Nanobody substitutions against a PqqD family protein

The target was a PqqD family protein from Sphingomonadales.

Target sequence: MKQIANDRKITKSGNHVETLVDDEIVLMHIDSGKFFSLSETSRRMWELLGEHDTLPSLVDAMAAEYEVKRGQCEAELTSVLLDLQERTLVTVS

Starting nanobody, numbered sequentially: QVQLVESGGGLVQPGGSLRLSCAASGFTFSDSTLAWFRQAPGKEREGVSWLSAFIGFKTYVDSVKDRFTISRHNANNTVYLQMNMLKPEDTAIYYCAAKSSSKFPGLPEDYDYWGQGTQVTVSS

Co-folded model of the target and the binder:
């Protein structure tokens, strides 16, 4: 199972344009033209990523806004962030 | 007692659509990862679609991407699989599955609860 080390910085890559459509954030990757959409909880995660650039900080912020066990939150966010990294929408450094 | 009950399977022509439903009871539905698996005769069971419990992240096996959509309706404890542009190779028994573990998407052995399956046959 892939992990994100707690001290790594997670930042939006800047390789995309984004717009709000019907309460979803639609991301278009500039180089590939591929679309990715974020809705409901995943949209909020994306918004918080601008203020929280480590996994523990992002998990803390999400768990403060939602009724969710911390371990579940961390596992799901890790999976989403790794998928976004693979799509080159975020960087982990 | 945990139950997962699939419905909506049947015979459909190529290019057609079906919507599978899976009614769940006996566990905390809103905290569970939900998935659809399928098994064609002579093949291994394969994952089709997954929906994470908290973030609502949806993923699909490549062969059904852009044709199938997973969704859940927490008020009635039901997960759905909308299947469009069906092809003969989609013919299989479709299983609804659920797990509370943190792994995502998870392998079949990671899933705690399984339905009995519903047959989908795509044939002219």
């Amino acid at each position: 199972m892939k992990q994100i080390a707690n001290d790594r910085k997670i930042t939006k890559s800047g390789n995309h344009v984004e717009t709000l459509v019907d309460d979803e954030i639609v991301l278009m990757h500039i180089d590939s033209g591929k679309f990715f959409s974020l809705s409901e909880t995943s949209r909020r995660m994306w918004e918080l990523l601008g203020e929280h650039d480590t996994l523990p900080s992002l998990v803390d912020a999400m768990a403060a806004e939602y009724e969710v066990k911390r371990g579940q939150c961390e596992a799901e966010l890790t999976s989403v962030l790794l998928d976004l990294q693979e799509r080159t929408l975020v960087t982990v450094s | 007692q945990v139950q997962l009950v699939e419905s909506g399977g049947g015979l459909v022509q190529p290019g057609g659509s079906l919507r599978l439903s899976c009614a769940a009871s006996g566990f905390t539905f809103s905290d569970s990862t939900l998935a659809w698996f399928r098994q064609a005769p002579g093949k291994e069971r394969e994952g089709v679609s997954w929906l994470s419990a908290f973030i609502g992240f949806k993923t699909y096996v490549d062969s059904v991407k852009d044709r199938f959509t997973i969704s859940r309706h927490n008020a009635n404890n039901t997960v759905y699989l909308q299947m469009n542009m069906l092809k003969p190779e989609d013919t299989a028994i479709y299983y609804c599955a659920a797990k509370s573990s943190s792994k995502f998407p998870g392998l079949p052995e990671d899933y705690d609860y399984w339905g009995q399956g519903t047959q989908v046959t795509v044939s002219s």

All structures and binding effects described here were predicted, not measured.

Step 1 put proline in place of the nanobody's Phe54, leucine in place of Phe57, alanine in place of Ser102 and serine in place of Phe104. Phe54 had occupied a target pocket formed by Thr41, Met62, Tyr66, Val68 and Cys73, while the others met target Val80, Ala75 and, marginally, Ser79, respectively. Predicted binding was reduced. No reliable pose emerged, possibly because proline could not fill the pocket.

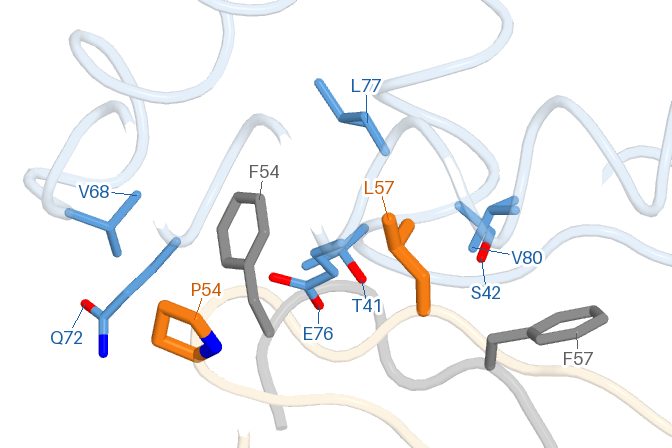
Pro54 and Leu57 near target Thr41, Val68 and Val80, with old side chains gray, new ones orange and target residues blue. In every panel, a dashed line is a polar contact in that particular model; the text goes by what most predictions agree on, which may be fewer bonds.

Step 2 tried aspartate in place of Ser52, glycine in place of Phe54 and histidine in place of Phe57, all in CDR2. Ser52 had hydrogen-bonded to target Glu76. The variant ranked worse, and the starting design stayed. Its placement was uncertain, but an emptied pocket and repulsion from Glu76 were plausible causes.

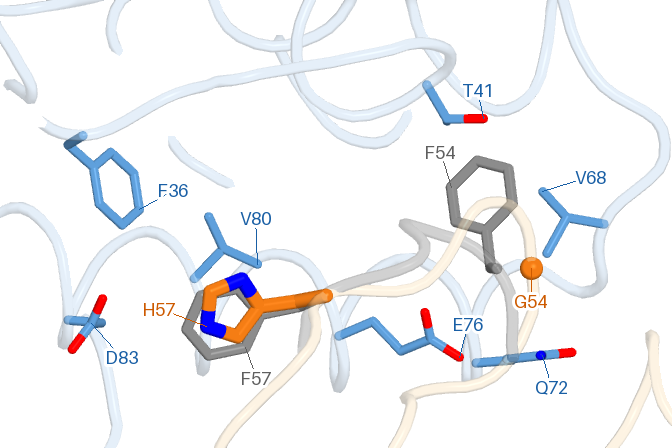
Gly54 and His57 overlaid on the earlier pose, near target Val68, Glu76 and Val80.

Step 3 introduced leucine in place of Ile55, which touched target Ser42, Glu76, Leu77 and Val80, and arginine in place of Gly106, a CDR3 residue without a steady partner. Predicted binding was greatly improved, making this the running best. Leu55 additionally reached target Thr41 and Met45 and formed a backbone hydrogen bond with Ser42, while Arg106 made a salt bridge to target Asp83. Better hydrophobic fit, charge pairing or both may have helped.

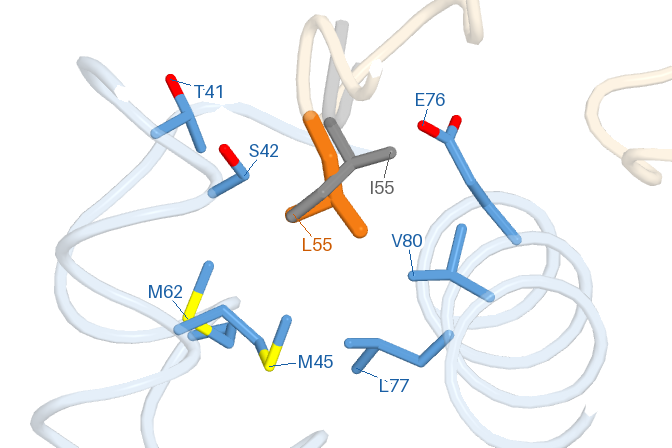
Leu55 among target Thr41, Ser42, Met45 and Leu77.

Step 4 combined asparagine in place of Ser52, tyrosine in place of Phe54, tyrosine in place of Lys58 and histidine in place of Pro105. The first two had engaged target Glu76 and the pocket; Lys58 grazed target Phe36, and Pro105 lacked lasting contacts. The variant ranked far worse and was dropped. It had no dependable pose, perhaps because the pocket could not accommodate an added hydroxyl.

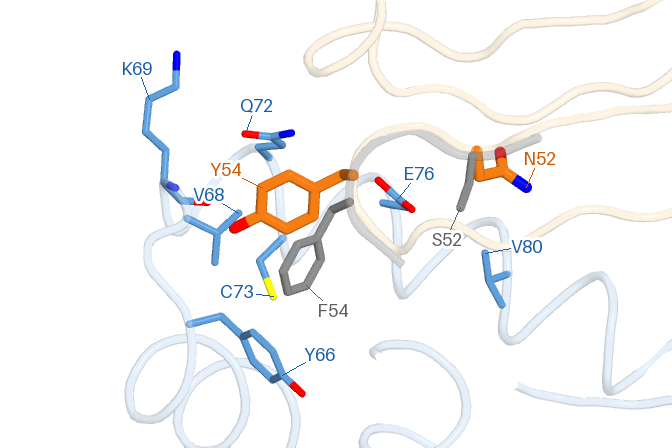
Tyr54 and Asn52 overlaid on the earlier pose, near target Tyr66, Val68 and Glu76.

Step 5 altered the same Glu76 and pocket contacts, with asparagine in place of Ser52 and arginine in place of Phe54. Predicted affinity was much lower. The complex could not be modelled reliably, though burying a charge among largely nonpolar residues was probably costly.

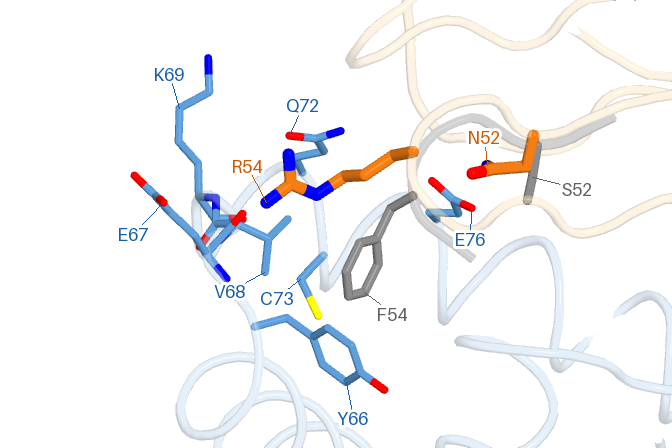
Arg54 and Asn52 overlaid on the earlier pose, near target Val68, Cys73 and Glu76.

Step 6 used phenylalanine in place of both Ser52 and Leu55, neighbours of target Glu76, and arginine in place of Lys103, which touched target Met1. This was predicted to impair binding severely. No clear pose resulted; the added rings may have crowded CDR2.

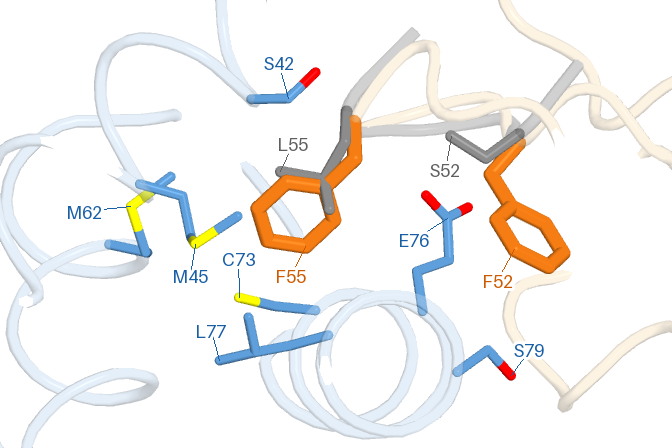
Phe55 and Phe52 near target Met45, Glu76 and Leu77.

Step 7 put tyrosine in place of Phe57, proline in place of Ser102, tyrosine in place of Lys103 and tryptophan in place of Phe104. Phe57 had lain against target Phe36, Leu38, Val80, Asp83 and Leu84, and the CDR3 trio had met target Gln72, Glu76, Met1 and Ser79. The design ranked better and became the running best. Tyr57 kept its packing and added a hydrogen bond to target Asp83, which Trp104 also touched. Pro102 rested on target Gln72 and Ala75, and Tyr103 on Met1. Together these apparently outweighed losses that included a salt bridge from binder Asp62 to target Lys34.

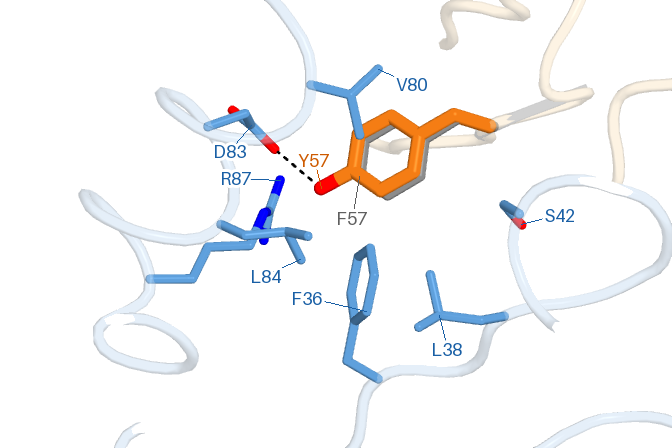
Tyr57 beside target Leu38, Val80, Asp83 and Leu84.

Step 8 tried serine in place of Ala53, arginine in place of Phe54 and valine in place of Leu55. All three had bonded to target Glu76 through their backbones. Predicted binding was sharply reduced. No trustworthy pose remained, and a charge in the pocket beside a shortened hydrophobic residue was a likely cause.

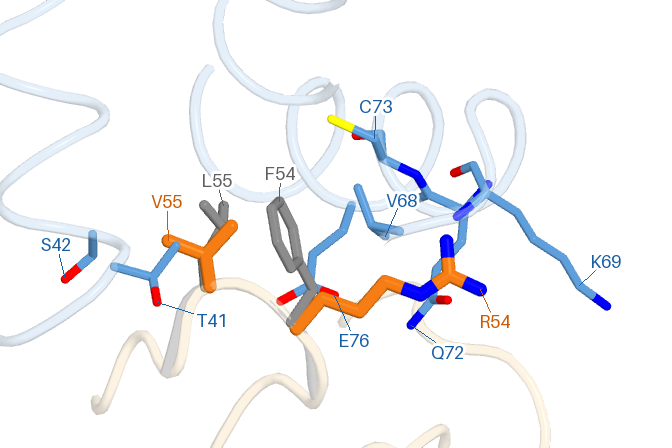
Val55 and Arg54 overlaid on the earlier pose, near target Thr41, Val68 and Glu76.

Step 9 brought glutamate in place of Asp31, leucine in place of Phe54, phenylalanine in place of Leu55 and serine in place of Pro102. Asp31 and Pro102 had bordered target Gln72, while the other two supplied the central hydrophobic packing. The variant ranked worse. Leu54 lost the pocket contacts, and Phe55 picked up target Met62 and Cys73 but gave up Met45 and Val80. Moving the ring along by one position seemed a poor exchange.

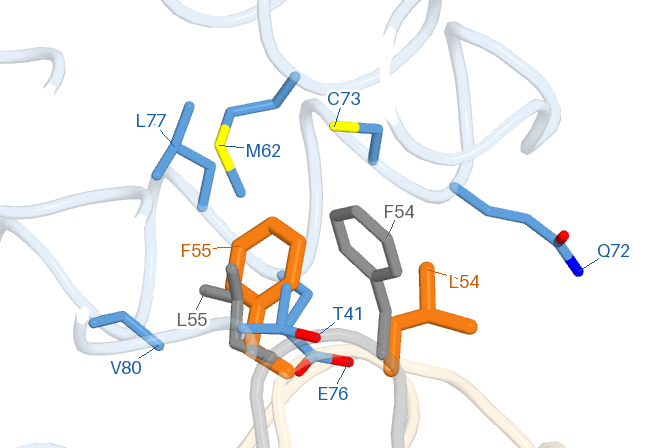
Phe55 and Leu54 near target Met62, Gln72, Cys73 and Glu76.

Step 10 made one substitution, histidine in place of Thr33, a CDR1 residue with no persistent contact. Predicted affinity was higher, and the histidine was carried forward. It lay against target Glu76, suggesting that the larger side chain closed a gap. Target Phe36 meanwhile exchanged binder Tyr57 and Thr59 for framework Lys65.

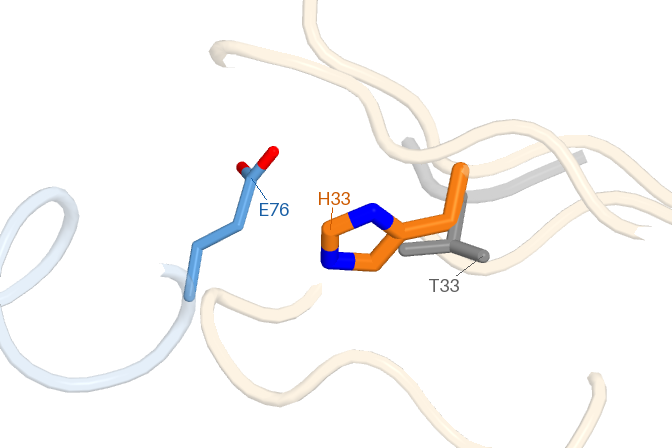
His33 beside target Glu76.

Step 11 placed valine in place of Lys99, asparagine in place of Ser101 and glutamate in place of Pro108, none of which consistently touched the target. Predicted binding was improved, giving a new running best. The new residues made no steady contacts either, so any effect was presumably indirect, perhaps through CDR3 shape. Nearby, Pro102 gained a backbone hydrogen bond with target Glu76.

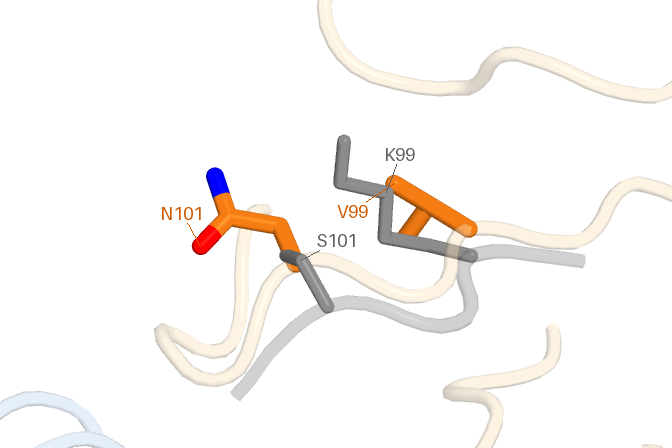
Asn101 and Val99, with no target residue close enough to draw.

Step 12 tested arginine in place of Tyr57, which covered target Leu38, Ser42, Val80, Asp83 and Leu84, and tryptophan in place of Thr59, which brushed target Asp83 and Arg87. The pair ranked far worse. Arg57 bonded to target Ser79 and formed a salt bridge with Asp83 but left Leu38 and Leu84. Trp59 found no partner, and Leu55 lost its bond to target Ser42. The new polar contacts apparently could not compensate.

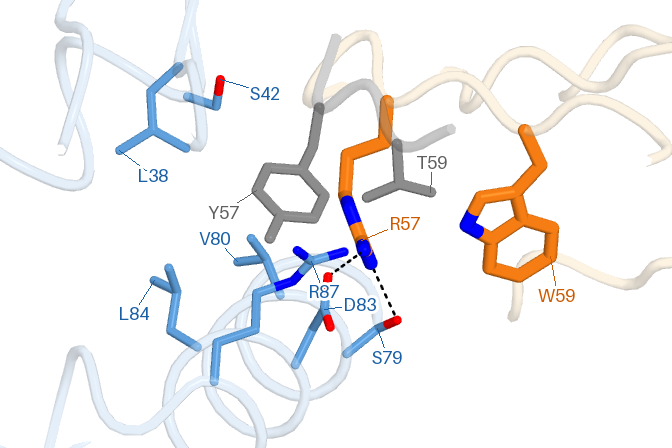
Arg57 and Trp59 near target Ser79, Asp83 and Arg87.

Step 13 set arginine in place of Phe54, the pocket residue, and serine in place of Thr59, at the interface's edge. Predicted affinity was far lower. Arg54 retained only the backbone bond to target Glu76, while Ser59 hydrogen-bonded to target Arg87. The vacated pocket was the likeliest explanation.

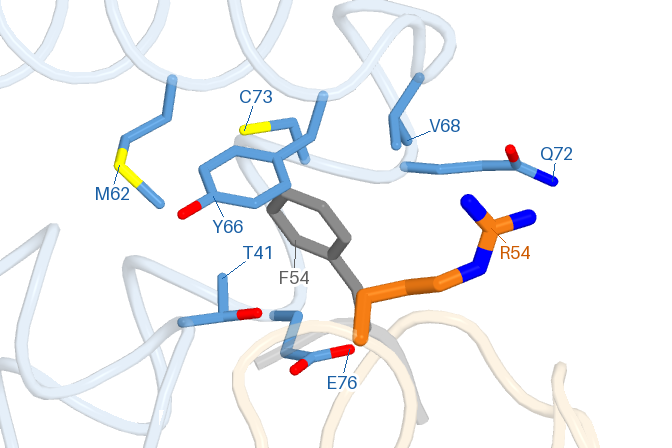
Arg54 near target Thr41, Met62, Tyr66, Val68 and Cys73.

Step 14 combined leucine in place of Phe54, phenylalanine in place of Leu55, arginine in place of Tyr57 and phenylalanine in place of Tyr103. The first three had spanned the target's hydrophobic surface, and Tyr103 had hydrogen-bonded to target Gln3. Predicted binding was greatly reduced. Without a credible pose, disrupted CDR2 packing could only be suspected.

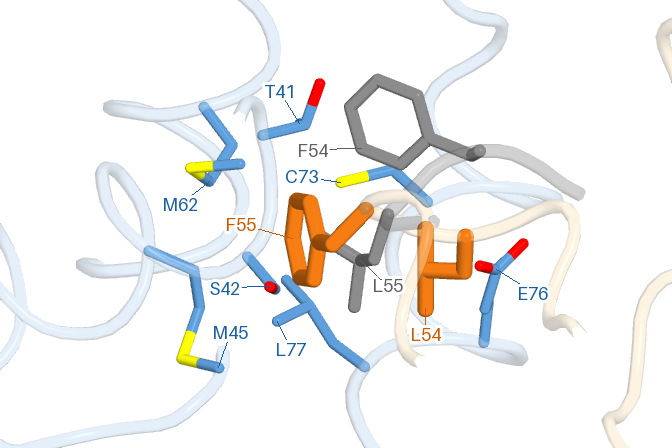
Phe55 and Leu54 overlaid on the earlier pose, near target Met45, Met62 and Cys73.

Step 15 put asparagine in place of His33, arginine in place of Tyr103 and phenylalanine in place of Trp104. On the target, the histidine had touched Glu76; the tyrosine Met1, Gln3, Ala75 and Thr78; and the tryptophan Ser79, Val80 and Asp83. The variant ranked worse. Asn33 only skimmed its partner, Arg103 kept just target Met1, and Phe104 just a backbone bond to target Ser79, suggesting that the broader ring packing mattered.

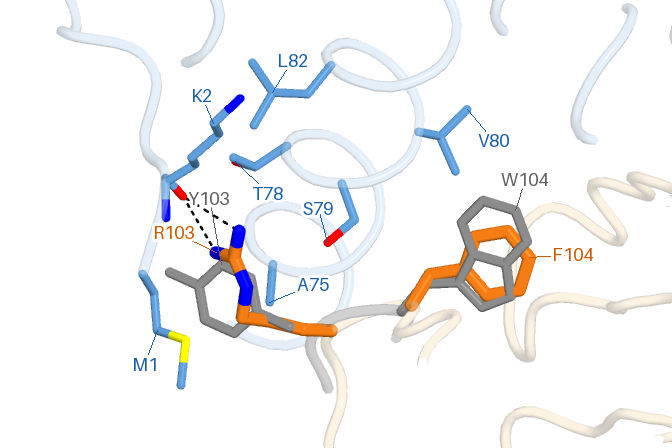
Arg103 and Phe104 near target Met1, Thr78 and Ser79.

Step 16 tried aspartate in place of Ser52 and asparagine in place of Pro102, both hydrogen-bonded to target Glu76, the proline through its backbone. This was predicted to impair binding greatly. Asp52 brought a negative charge close to that glutamate, probably repelling it, while Asn102 shifted to target Gln72 and lost the backbone bond.

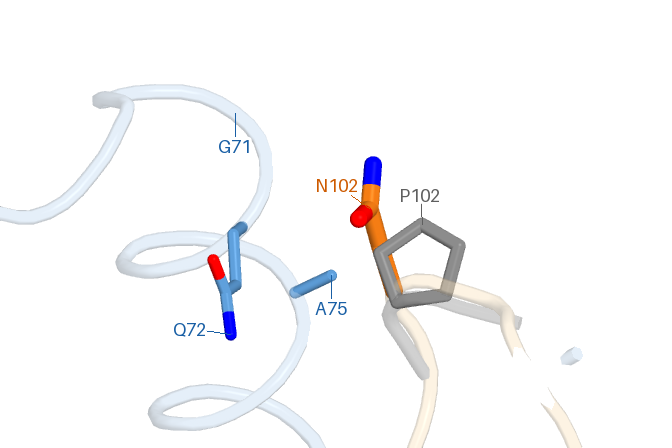
Asn102 near target Gly71, Gln72 and Ala75.

Step 17 introduced phenylalanine in place of Tyr57, serine in place of Pro102, phenylalanine in place of Trp104 and threonine in place of Arg106. Pro102 had rested on target Ala75, and the others had engaged target Asp83. Predicted affinity was lower. Asp83 lost its hydrogen bond, salt bridge and tryptophan contact, which together probably contributed.

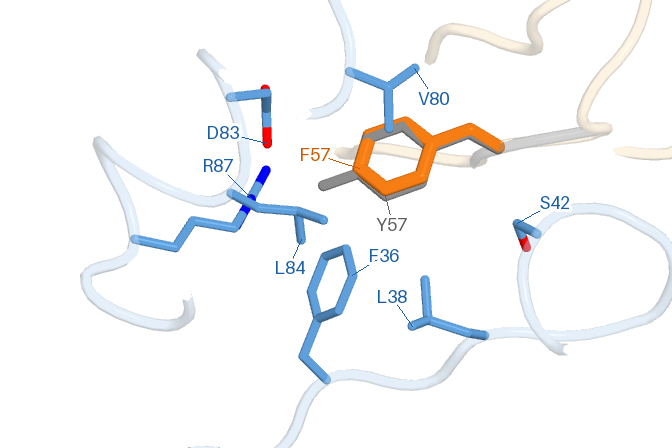
Phe57 beside target Phe36, Leu38, Val80 and Asp83.

The best design overall came from step 11, carried the substitutions of steps 3, 7, 10 and 11, and ranked far better than the start.

Final sequence: QVQLVESGGGLVQPGGSLRLSCAASGFTFSDSHLAWFRQAPGKEREGVSWLSAFLGYKTYVDSVKDRFTISRHNANNTVYLQMNMLKPEDTAIYYCAAVSNPYWPRLEEDYDYWGQGTQVTVSS

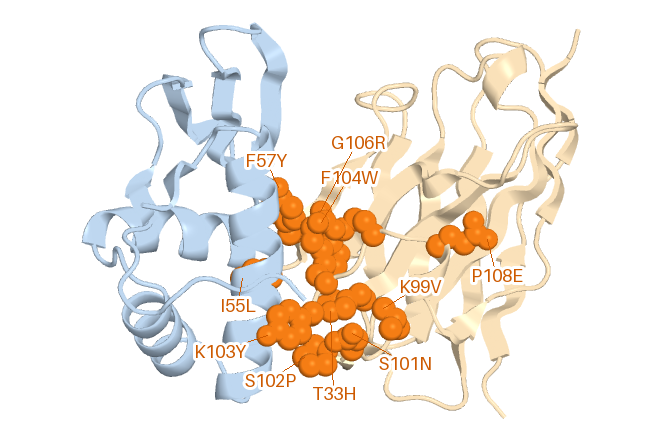
The final complex, with the target pale blue, the binder pale orange and changed side chains as orange spheres.

The predictions favored a hydrophobic CDR2 core: Phe54 in the pocket, Leu55 against target Met45 and Leu77, and Tyr57 offering a ring to target Leu38 and Leu84 and a hydroxyl to Asp83. Target Glu76 was best served by small, neutral Ser52, the adjoining backbone and His33. In CDR3, they favored Pro102, large aromatics at 103 and 104, and Arg106 opposite target Asp83. Of all these, only His33 was tested alone. The changes to avoid, judging from combined substitutions, were replacing Phe54, an acidic or larger residue at 52, phenylalanine or valine at 55, and arginine at 57.